# Shaping a minibinder for adenosylcobinamide-phosphate guanylyltransferase

Our target was adenosylcobinamide-phosphate guanylyltransferase from Halobacteria, possibly a single domain of it. The site combined a helix, neighbouring strands and several loops, offering hydrophobic patches, exposed backbone and acidic side chains.

The target sequence: MAGGRGTRLDTDGEKPLFPLAGRPLIDHVLDALDASGVASVVVATSPSTPETAAHVSVPTVETPGEGYVADLDAALADDRLARPTLTVAADLPLLTGAVLDRLRRAHESGSLTVAVPAARKHELGVSVDTTFDHDGRTVAPTGVNVVGGDPSRTLVVDEPRLAVNVNRPCDAAVARAWLRS

The starting minibinder, 66 residues long: GIELDEEDYERLAEKAERIIRRQPELAAPEFRERLAKKVSALYALPPGYLDDLIEYIPEYRARRRQ

A model of the two together, with the target as the first chain:
Amino acid sequence: MAGGRGTRLDTDGEKPLFPLAGRPLIDHVLDALDASGVASVVVATSPSTPETAAHVSVPTVETPGEGYVADLDAALADDRLARPTLTVAADLPLLTGAVLDRLRRAHESGSLTVAVPAARKHELGVSVDTTFDHDGRTVAPTGVNVVGGDPSRTLVVDEPRLAVNVNRPCDAAVARAWLRS
Amino acid sequence: GIELDEEDYERLAEKAERIIRRQPELAAPEFRERLAKKVSALYALPPGYLDDLIEYIPEYRARRRQ
């Protein structure tokens, strides 16, 4: 899902194209997907991200940019997408194919919300926006999900590469430092 | 974060109505949480949105109009 503007990143461009370690943010995510066992990749774009649509070399699906449900419905109507569908936010620059394949193997059926402990995000010094309780722990969604209907479950994975969503300058600094090492 | 707007909630309510047509028992107030979980699974919504869904789409989108 690559439909956002980068206003929280102090940029006047499209968030998926925000440069991180010399490459657009979305290219880090696309490289991870390419290195994984996923069969096909489609980038969901919106009227707010025309430059992202022109940039990527993988197939795109245009979404109306009218909210999460409408945009996901439009994206999932595309016949090029396998079912159940793995959805990945375009703001995970530390994602790898190995992490993606680990998550794919952990999925059995239905829908999956992948979350990390909120404490891990705090320890890494990245921002925390949305959290929820799972089994007595405060966790944050990663932006990696499987859409497959019932049943739905939450998988908590203490994986730092899933804890770094780049939303704010502090997040970008953490990701940039990781990629230099 | 995922931000759901009014149109998103209306679309979710339409999905809830379809689920109720197949499982009419889910229209009852005591199954409100179960209905919301079924709807949220259609889009892999994080559980943090469940309270909002319960408040917005109890049986009531279909039932309150009756």

Every structure here was computed, and every verdict on binding came from a predicted score for the interface, with nothing measured.

Let's walk along the starting interface. The binder's Ile2, Leu4 and Leu45 gathered around the target's Tyr68, while binder Asp8 hydrogen-bonded to the target backbone at Tyr68 and Val69. Binder Tyr43 lay against the target helix, and Ala44, Pro46 and Pro47 covered the strands. The binder's Arg11 and Lys38 formed salt bridges with the target's Glu66 and Asp150, respectively.

A script chose the mutations, all in the binder. Each variant was built on, and compared with, the best design so far, which I'll call the incumbent.

## Asp8 to Trp, Ala44 to Val

Tryptophan in place of Asp8, with valine in place of Ala44, was predicted to impair binding. No reliable pose emerged, and the starting design stayed. Tryptophan could not reproduce aspartate's hydrogen bonds, and valine may have crowded the target's Asn145 and Val147; either could have been responsible.

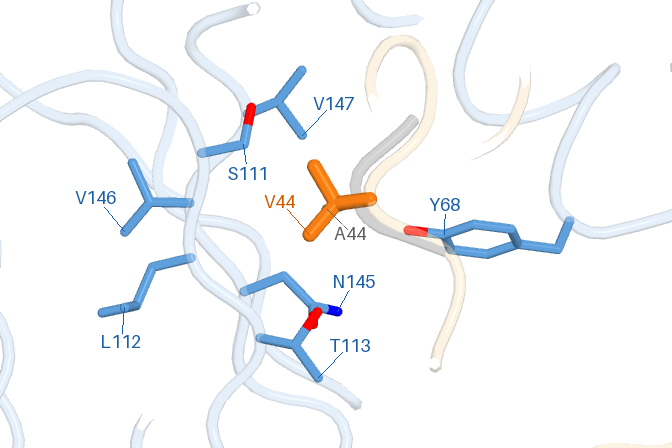
Valine (orange) in place of Ala44 (gray), with target residues in blue, including Thr113, Asn145 and Val147. Dashes in these pictures mark polar contacts in a single prediction; the description keeps to bonds found in a majority of the models.

## Glu7 to Asp, Gly48 to Ala

Aspartate in place of Glu7 and alanine in place of Gly48 gave a better predicted binder. The shorter acid only grazed the target's Glu66, perhaps easing repulsion, while alanine's methyl group rested on the target's Phe132, which glycine had scarcely reached. Their contributions could not be separated, and both were carried forward.

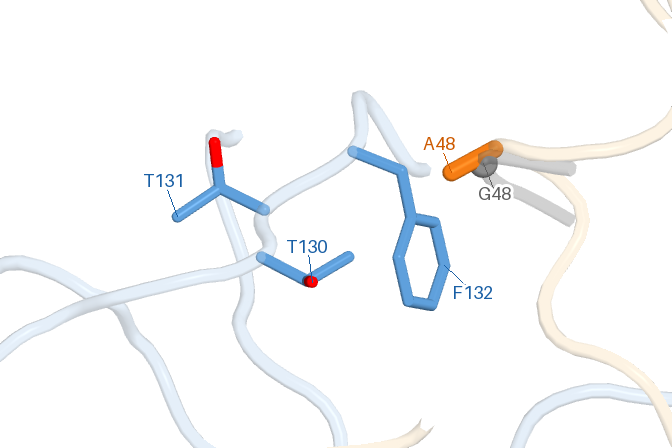
Alanine in place of Gly48, beside target Thr130, Thr131 and Phe132.

## Leu42 to Arg

Arginine in place of Leu42 was inferior by the score and was dropped. Leucine had brushed the target's Val147, and arginine added only a glancing contact with target Leu76. Nearby, binder Ala44 lost its backbone hydrogen bond to the target's Thr113 and its packing against Val147, suggesting an indirect cost.

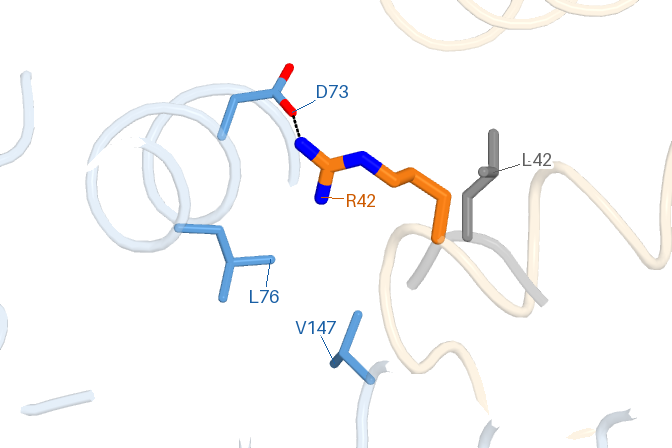
Arginine in place of Leu42, with target Asp73, Leu76 and Val147.

## Arg11 to Ala, Leu45 to Phe

Next came alanine in place of Arg11 and phenylalanine in place of Leu45, a pair predicted to be deleterious. The binder's placement became uncertain, and the incumbent stood. Alanine removed the charge that had paired with the target's Glu66, while a rigid ring may have fitted target Tyr68 less comfortably than leucine.

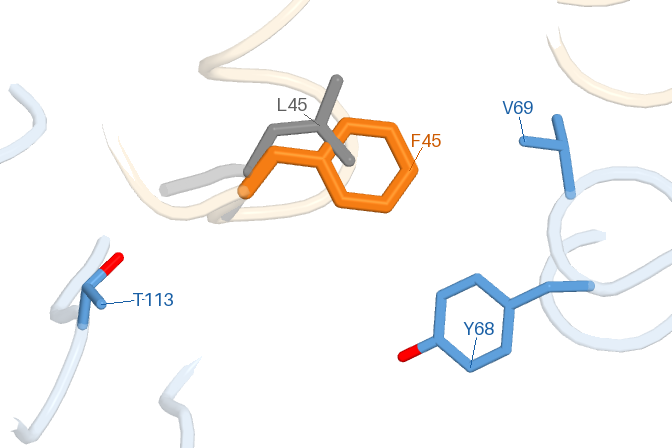
Phenylalanine in place of Leu45, near target Tyr68, Val69 and Thr113.

## Asp8 to Trp, Leu45 to Tyr

With tryptophan in place of Asp8 and tyrosine in place of Leu45, the variant was a far poorer predicted binder and was discarded. Both original residues had engaged the target's Tyr68, one through its backbone. Two large rings may have overfilled that region, though there was no dependable structure to check.

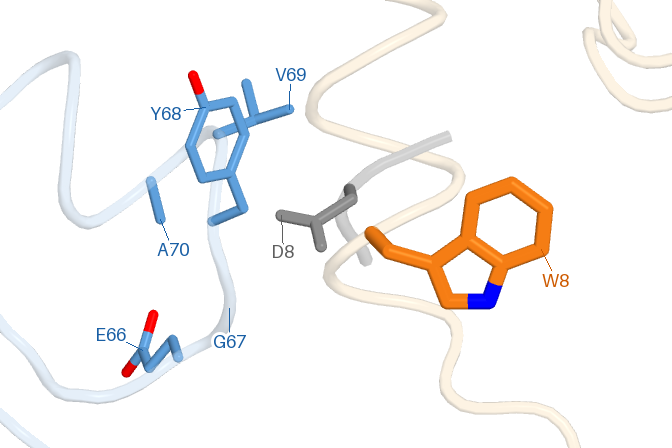
Tryptophan in place of Asp8, overlaid on the incumbent's pose beside target Glu66 through Ala70.

## Ile2 to Phe

Phenylalanine in place of Ile2 was predicted to be neutral. Like isoleucine, it leaned on the target's Tyr68, and its backbone added a hydrogen bond to target Thr130. Either hydrophobic side chain apparently served, and isoleucine stayed.

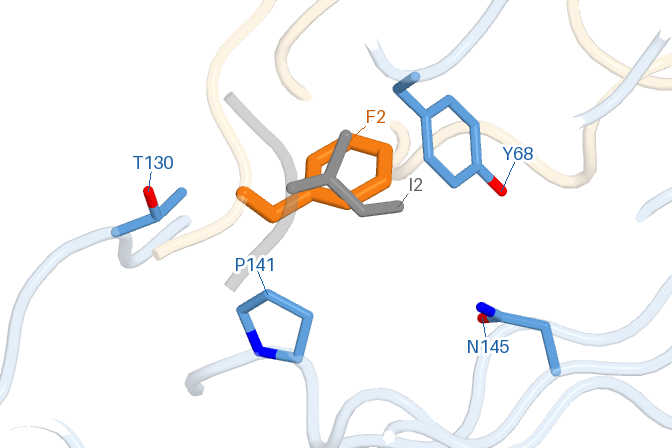
Phenylalanine in place of Ile2, with target Tyr68, Thr130, Pro141 and Asn145.

## Ala44 to Gly

What about glycine in place of Ala44? It was predicted to impair binding, so alanine remained. Alanine had nestled against the target's Asn145 and Val147, with a backbone hydrogen bond to Thr113; the variant could not be placed reliably. Removing the methyl group probably sacrificed packing and loosened the loop.

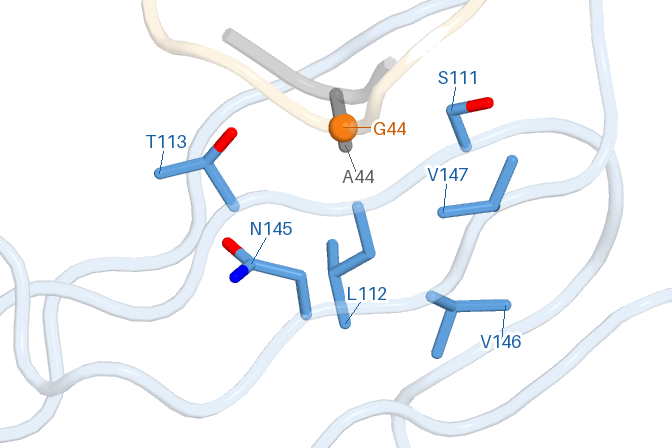
Glycine in place of Ala44, near target Thr113, Asn145 and Val147.

## Asp5 to Phe, Asp8 to Tyr

Phenylalanine in place of Asp5, together with tyrosine in place of Asp8, was far inferior by the score. It yielded no trustworthy complex and was set aside. Asp5 had only skimmed the target's Glu66 and Gly67, so I suspect the loss of Asp8's hydrogen bonds, although this pair could not establish that.

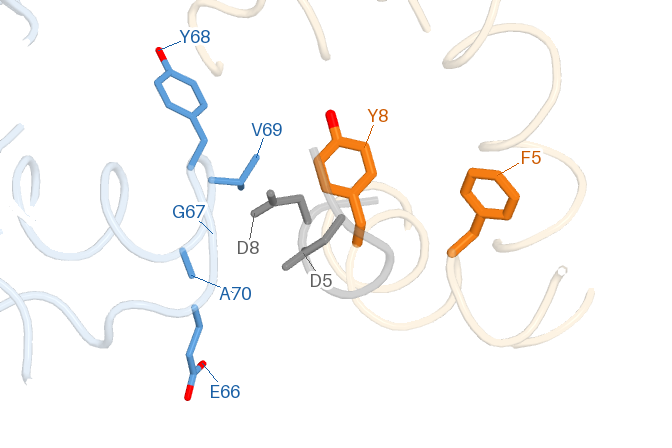
Phenylalanine in place of Asp5 and tyrosine in place of Asp8, overlaid on the incumbent's pose beside target Glu66 through Ala70.

## Leu4 to Phe

Putting phenylalanine in place of Leu4 made a poorer predicted binder, and leucine was retained. Leucine had sat against the target's Tyr68, whereas the variant's pose was unresolved. Both residues being hydrophobic, shape seemed to matter more here than at binder position 2.

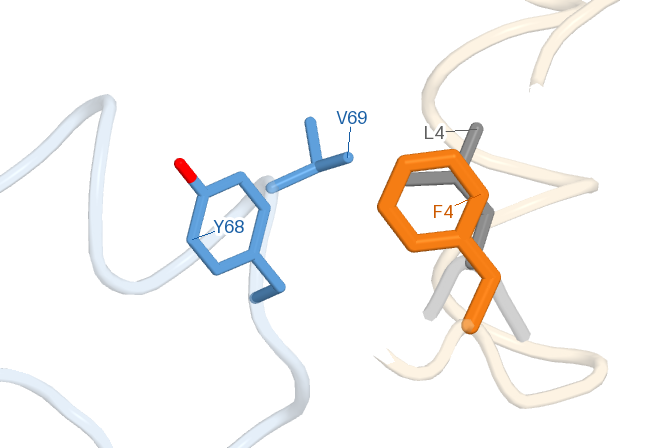
Phenylalanine in place of Leu4, beside target Tyr68 and Val69.

## Leu45 to Ser, Ala48 to Leu

Serine in place of Leu45 and leucine in place of Ala48 were together predicted to be strongly deleterious. No convincing arrangement was found, and neither was kept. Small, polar serine may have left the target's Tyr68 poorly covered, or leucine may have been too large beside target Phe132.

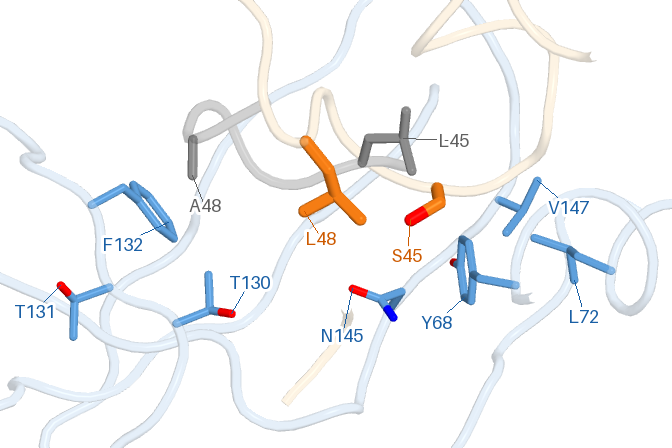
Serine in place of Leu45 and leucine in place of Ala48, overlaid on the incumbent's pose near target Tyr68, Leu72 and Phe132.

## Leu42 to Met

Methionine in place of Leu42 left predicted binding about the same. Each made only slight contact with the target's Val147, so exchanging these similar nonpolar side chains presumably disturbed little. The incumbent was unchanged.

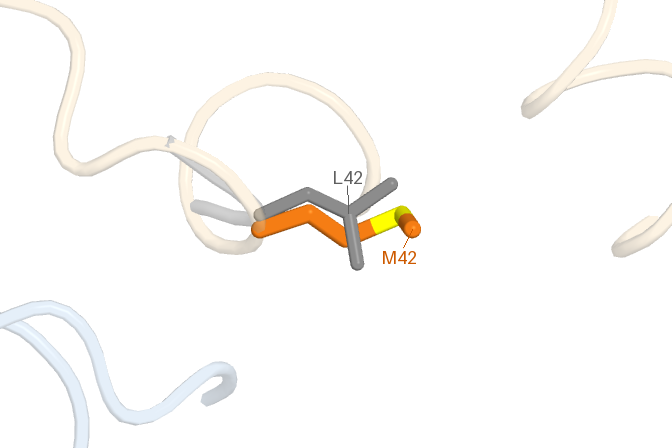
Methionine in place of Leu42, with no target residue close enough to draw.

## Asp5 to Thr, Arg22 to Glu

Threonine in place of Asp5, with glutamate in place of Arg22, was superior by the score and became the incumbent. Threonine hydrogen-bonded to the backbone of the target's Glu66, which aspartate had hardly reached. Binder Arg11 switched its salt bridge from target Glu66 to Asp73, while binder Asp7 came close to the like-charged Glu66.

A neutral hydroxyl plausibly suited this acidic edge. Position 22 had no steady target contact before or after, but its contribution could not be excluded.

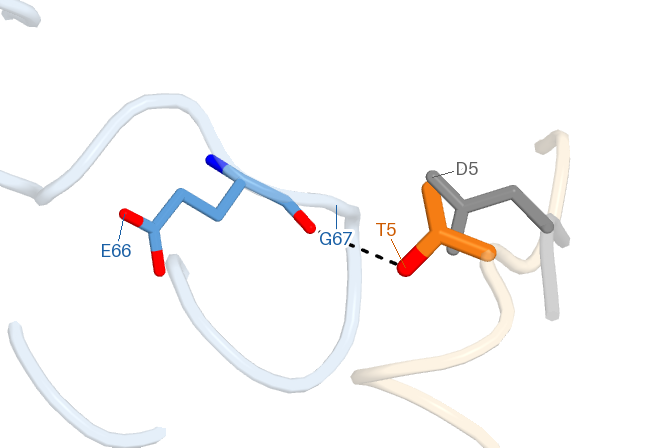
Threonine in place of Asp5, beside target Glu66 and Gly67.

## Pro47 to Ala

Alanine in place of Pro47 was predicted to impair binding and was not adopted. Proline's ring had rested on the target's Thr113 and Phe132; alanine made no lasting contact, and binder Pro46 lost touch with target Pro141. Those losses apparently outweighed a new backbone hydrogen bond between binder Ala41 and target Gly149.

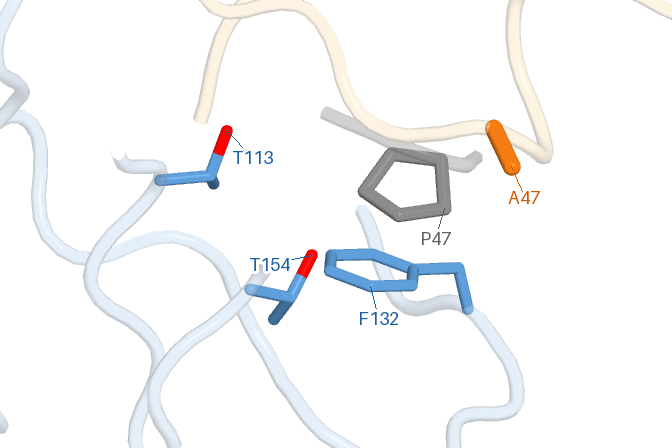
Alanine in place of Pro47, with target Thr113, Phe132 and Thr154.

## Pro58 to Ala

Alanine in place of Pro58 was predicted to improve binding greatly and was carried forward. Neither residue held any steady contact with the target. The backbone bond between binder Ala41 and target Gly149 appeared again, but it had also accompanied the previous, poorer variant, so contacts alone did not explain the gain. Perhaps removing a proline from within the third helix steadied the fold.

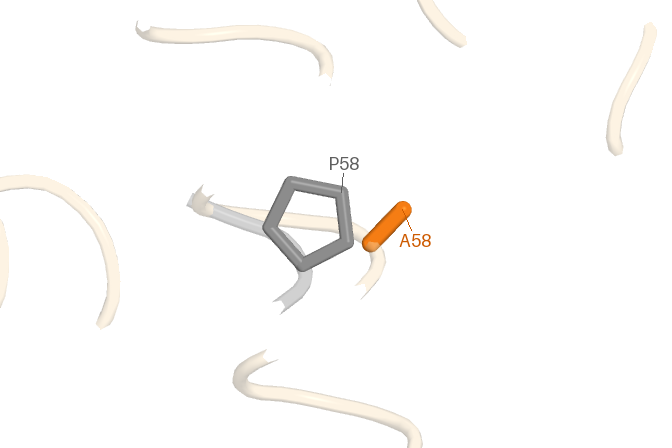
Alanine in place of Pro58, with no target residue near enough to show.

## Asp8 to Met, Pro46 to Leu

Methionine in place of Asp8 and leucine in place of Pro46 produced a much poorer predicted binder, leaving the incumbent standing. By now Asp8 bonded to the target backbone at Tyr68, Val69 and Ala70, while Pro46 fitted against target Thr113, Phe132 and Pro141. The variant had no credible pose, and disruption of either patch could have explained that.

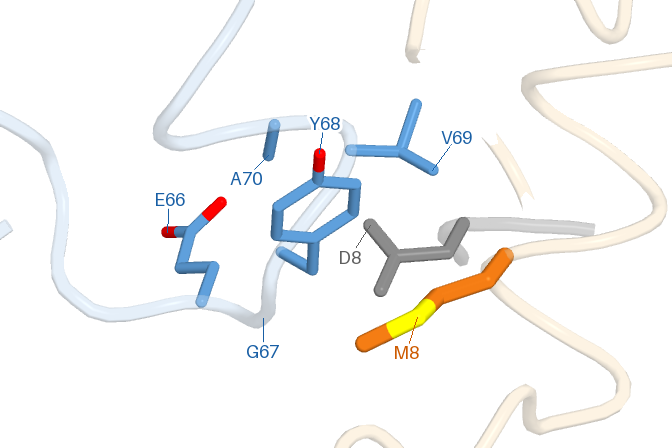
Methionine in place of Asp8, beside target Glu66 through Ala70.

## Leu42 to Arg, Tyr49 to Phe

Arginine in place of Leu42, now with phenylalanine in place of Tyr49, was far inferior by the score and was rejected. Position 42 traded a backbone hydrogen bond to the target's Arg83 for a faint touch on Val147, and position 49 lost its slight contact with target Thr130. The binder's Arg11 and Ala41 also lost their bonds to target Asp73 and Gly149. Arginine's earlier result made it a suspect, though the missing hydroxyl may have contributed.

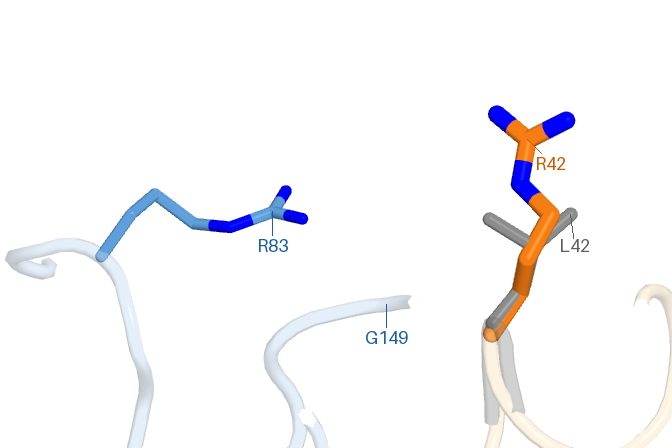
Arginine in place of Leu42, with target Arg83 and Gly149.

## Thr5 to Ile, Ala48 to Ser

Isoleucine in place of Thr5, with serine in place of Ala48, was predicted to be neutral, so the incumbent held. Isoleucine exchanged the hydrogen bond to the target's Glu66 for packing against Gly67, and serine still met target Phe132. Binder Arg11 returned from target Asp73 to Glu66, binder Asp7 no longer crowded that acid, and binder Asp8 lost its bond to target Ala70. Gains and losses may have cancelled.

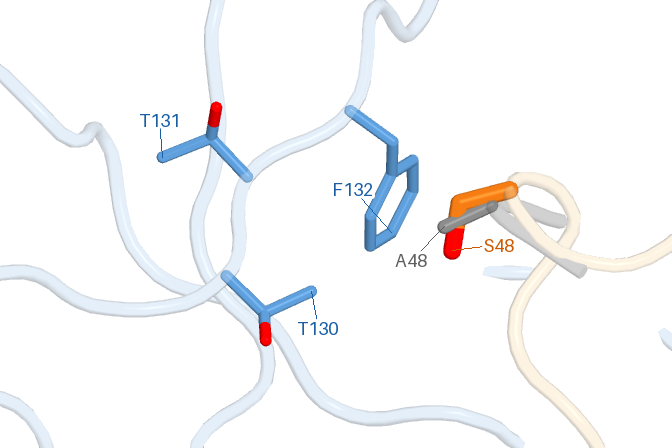
Serine in place of Ala48, beside target Thr130, Thr131 and Phe132.

## The resulting design and its lessons

The best design carried threonine in place of Asp5, aspartate in place of Glu7, glutamate in place of Arg22, and alanine in place of both Gly48 and Pro58. It was a far better predicted binder than the start, with a confidently modelled interface.

Its sequence: GIELTEDDYERLAEKAERIIREQPELAAPEFRERLAKKVSALYALPPAYLDDLIEYIAEYRARRRQ

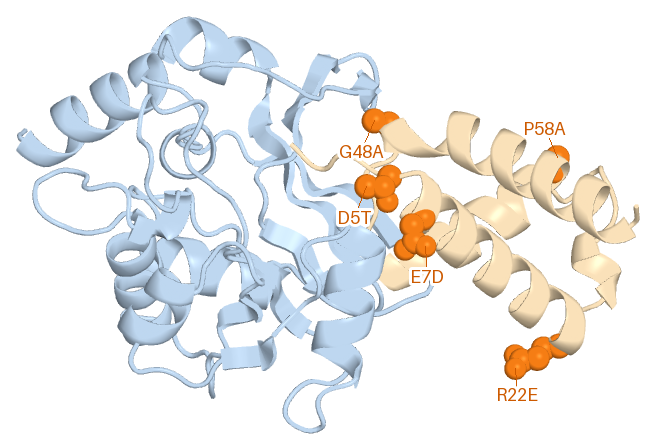
The whole final complex, with the target pale blue, the binder pale orange and side chains that differ from the start as orange spheres.

So what did this target want? At its helix, the predictions favored a binder with Asp8 accepting backbone hydrogen bonds, and with Leu4, Leu45 and isoleucine or phenylalanine at position 2 around target Tyr68. The binder's Arg11, Lys38 and Tyr43 met the target's acids, although the last two were never varied. Uncharged threonine or isoleucine appeared acceptable at binder position 5.

Along the target's strands, the predictions favored compact binder residues: Ala44, Pro46, Pro47 and a small side chain at 48. Away from the interface, they strongly favored alanine over proline at 58.

They argued against phenylalanine at 4, arginine at 42, glycine at 44 and alanine at 47. Every variant replacing Asp8, Leu45 or Pro46 also fared worse, always alongside another mutation, so the cautious reading of these predictions is to leave those three in place.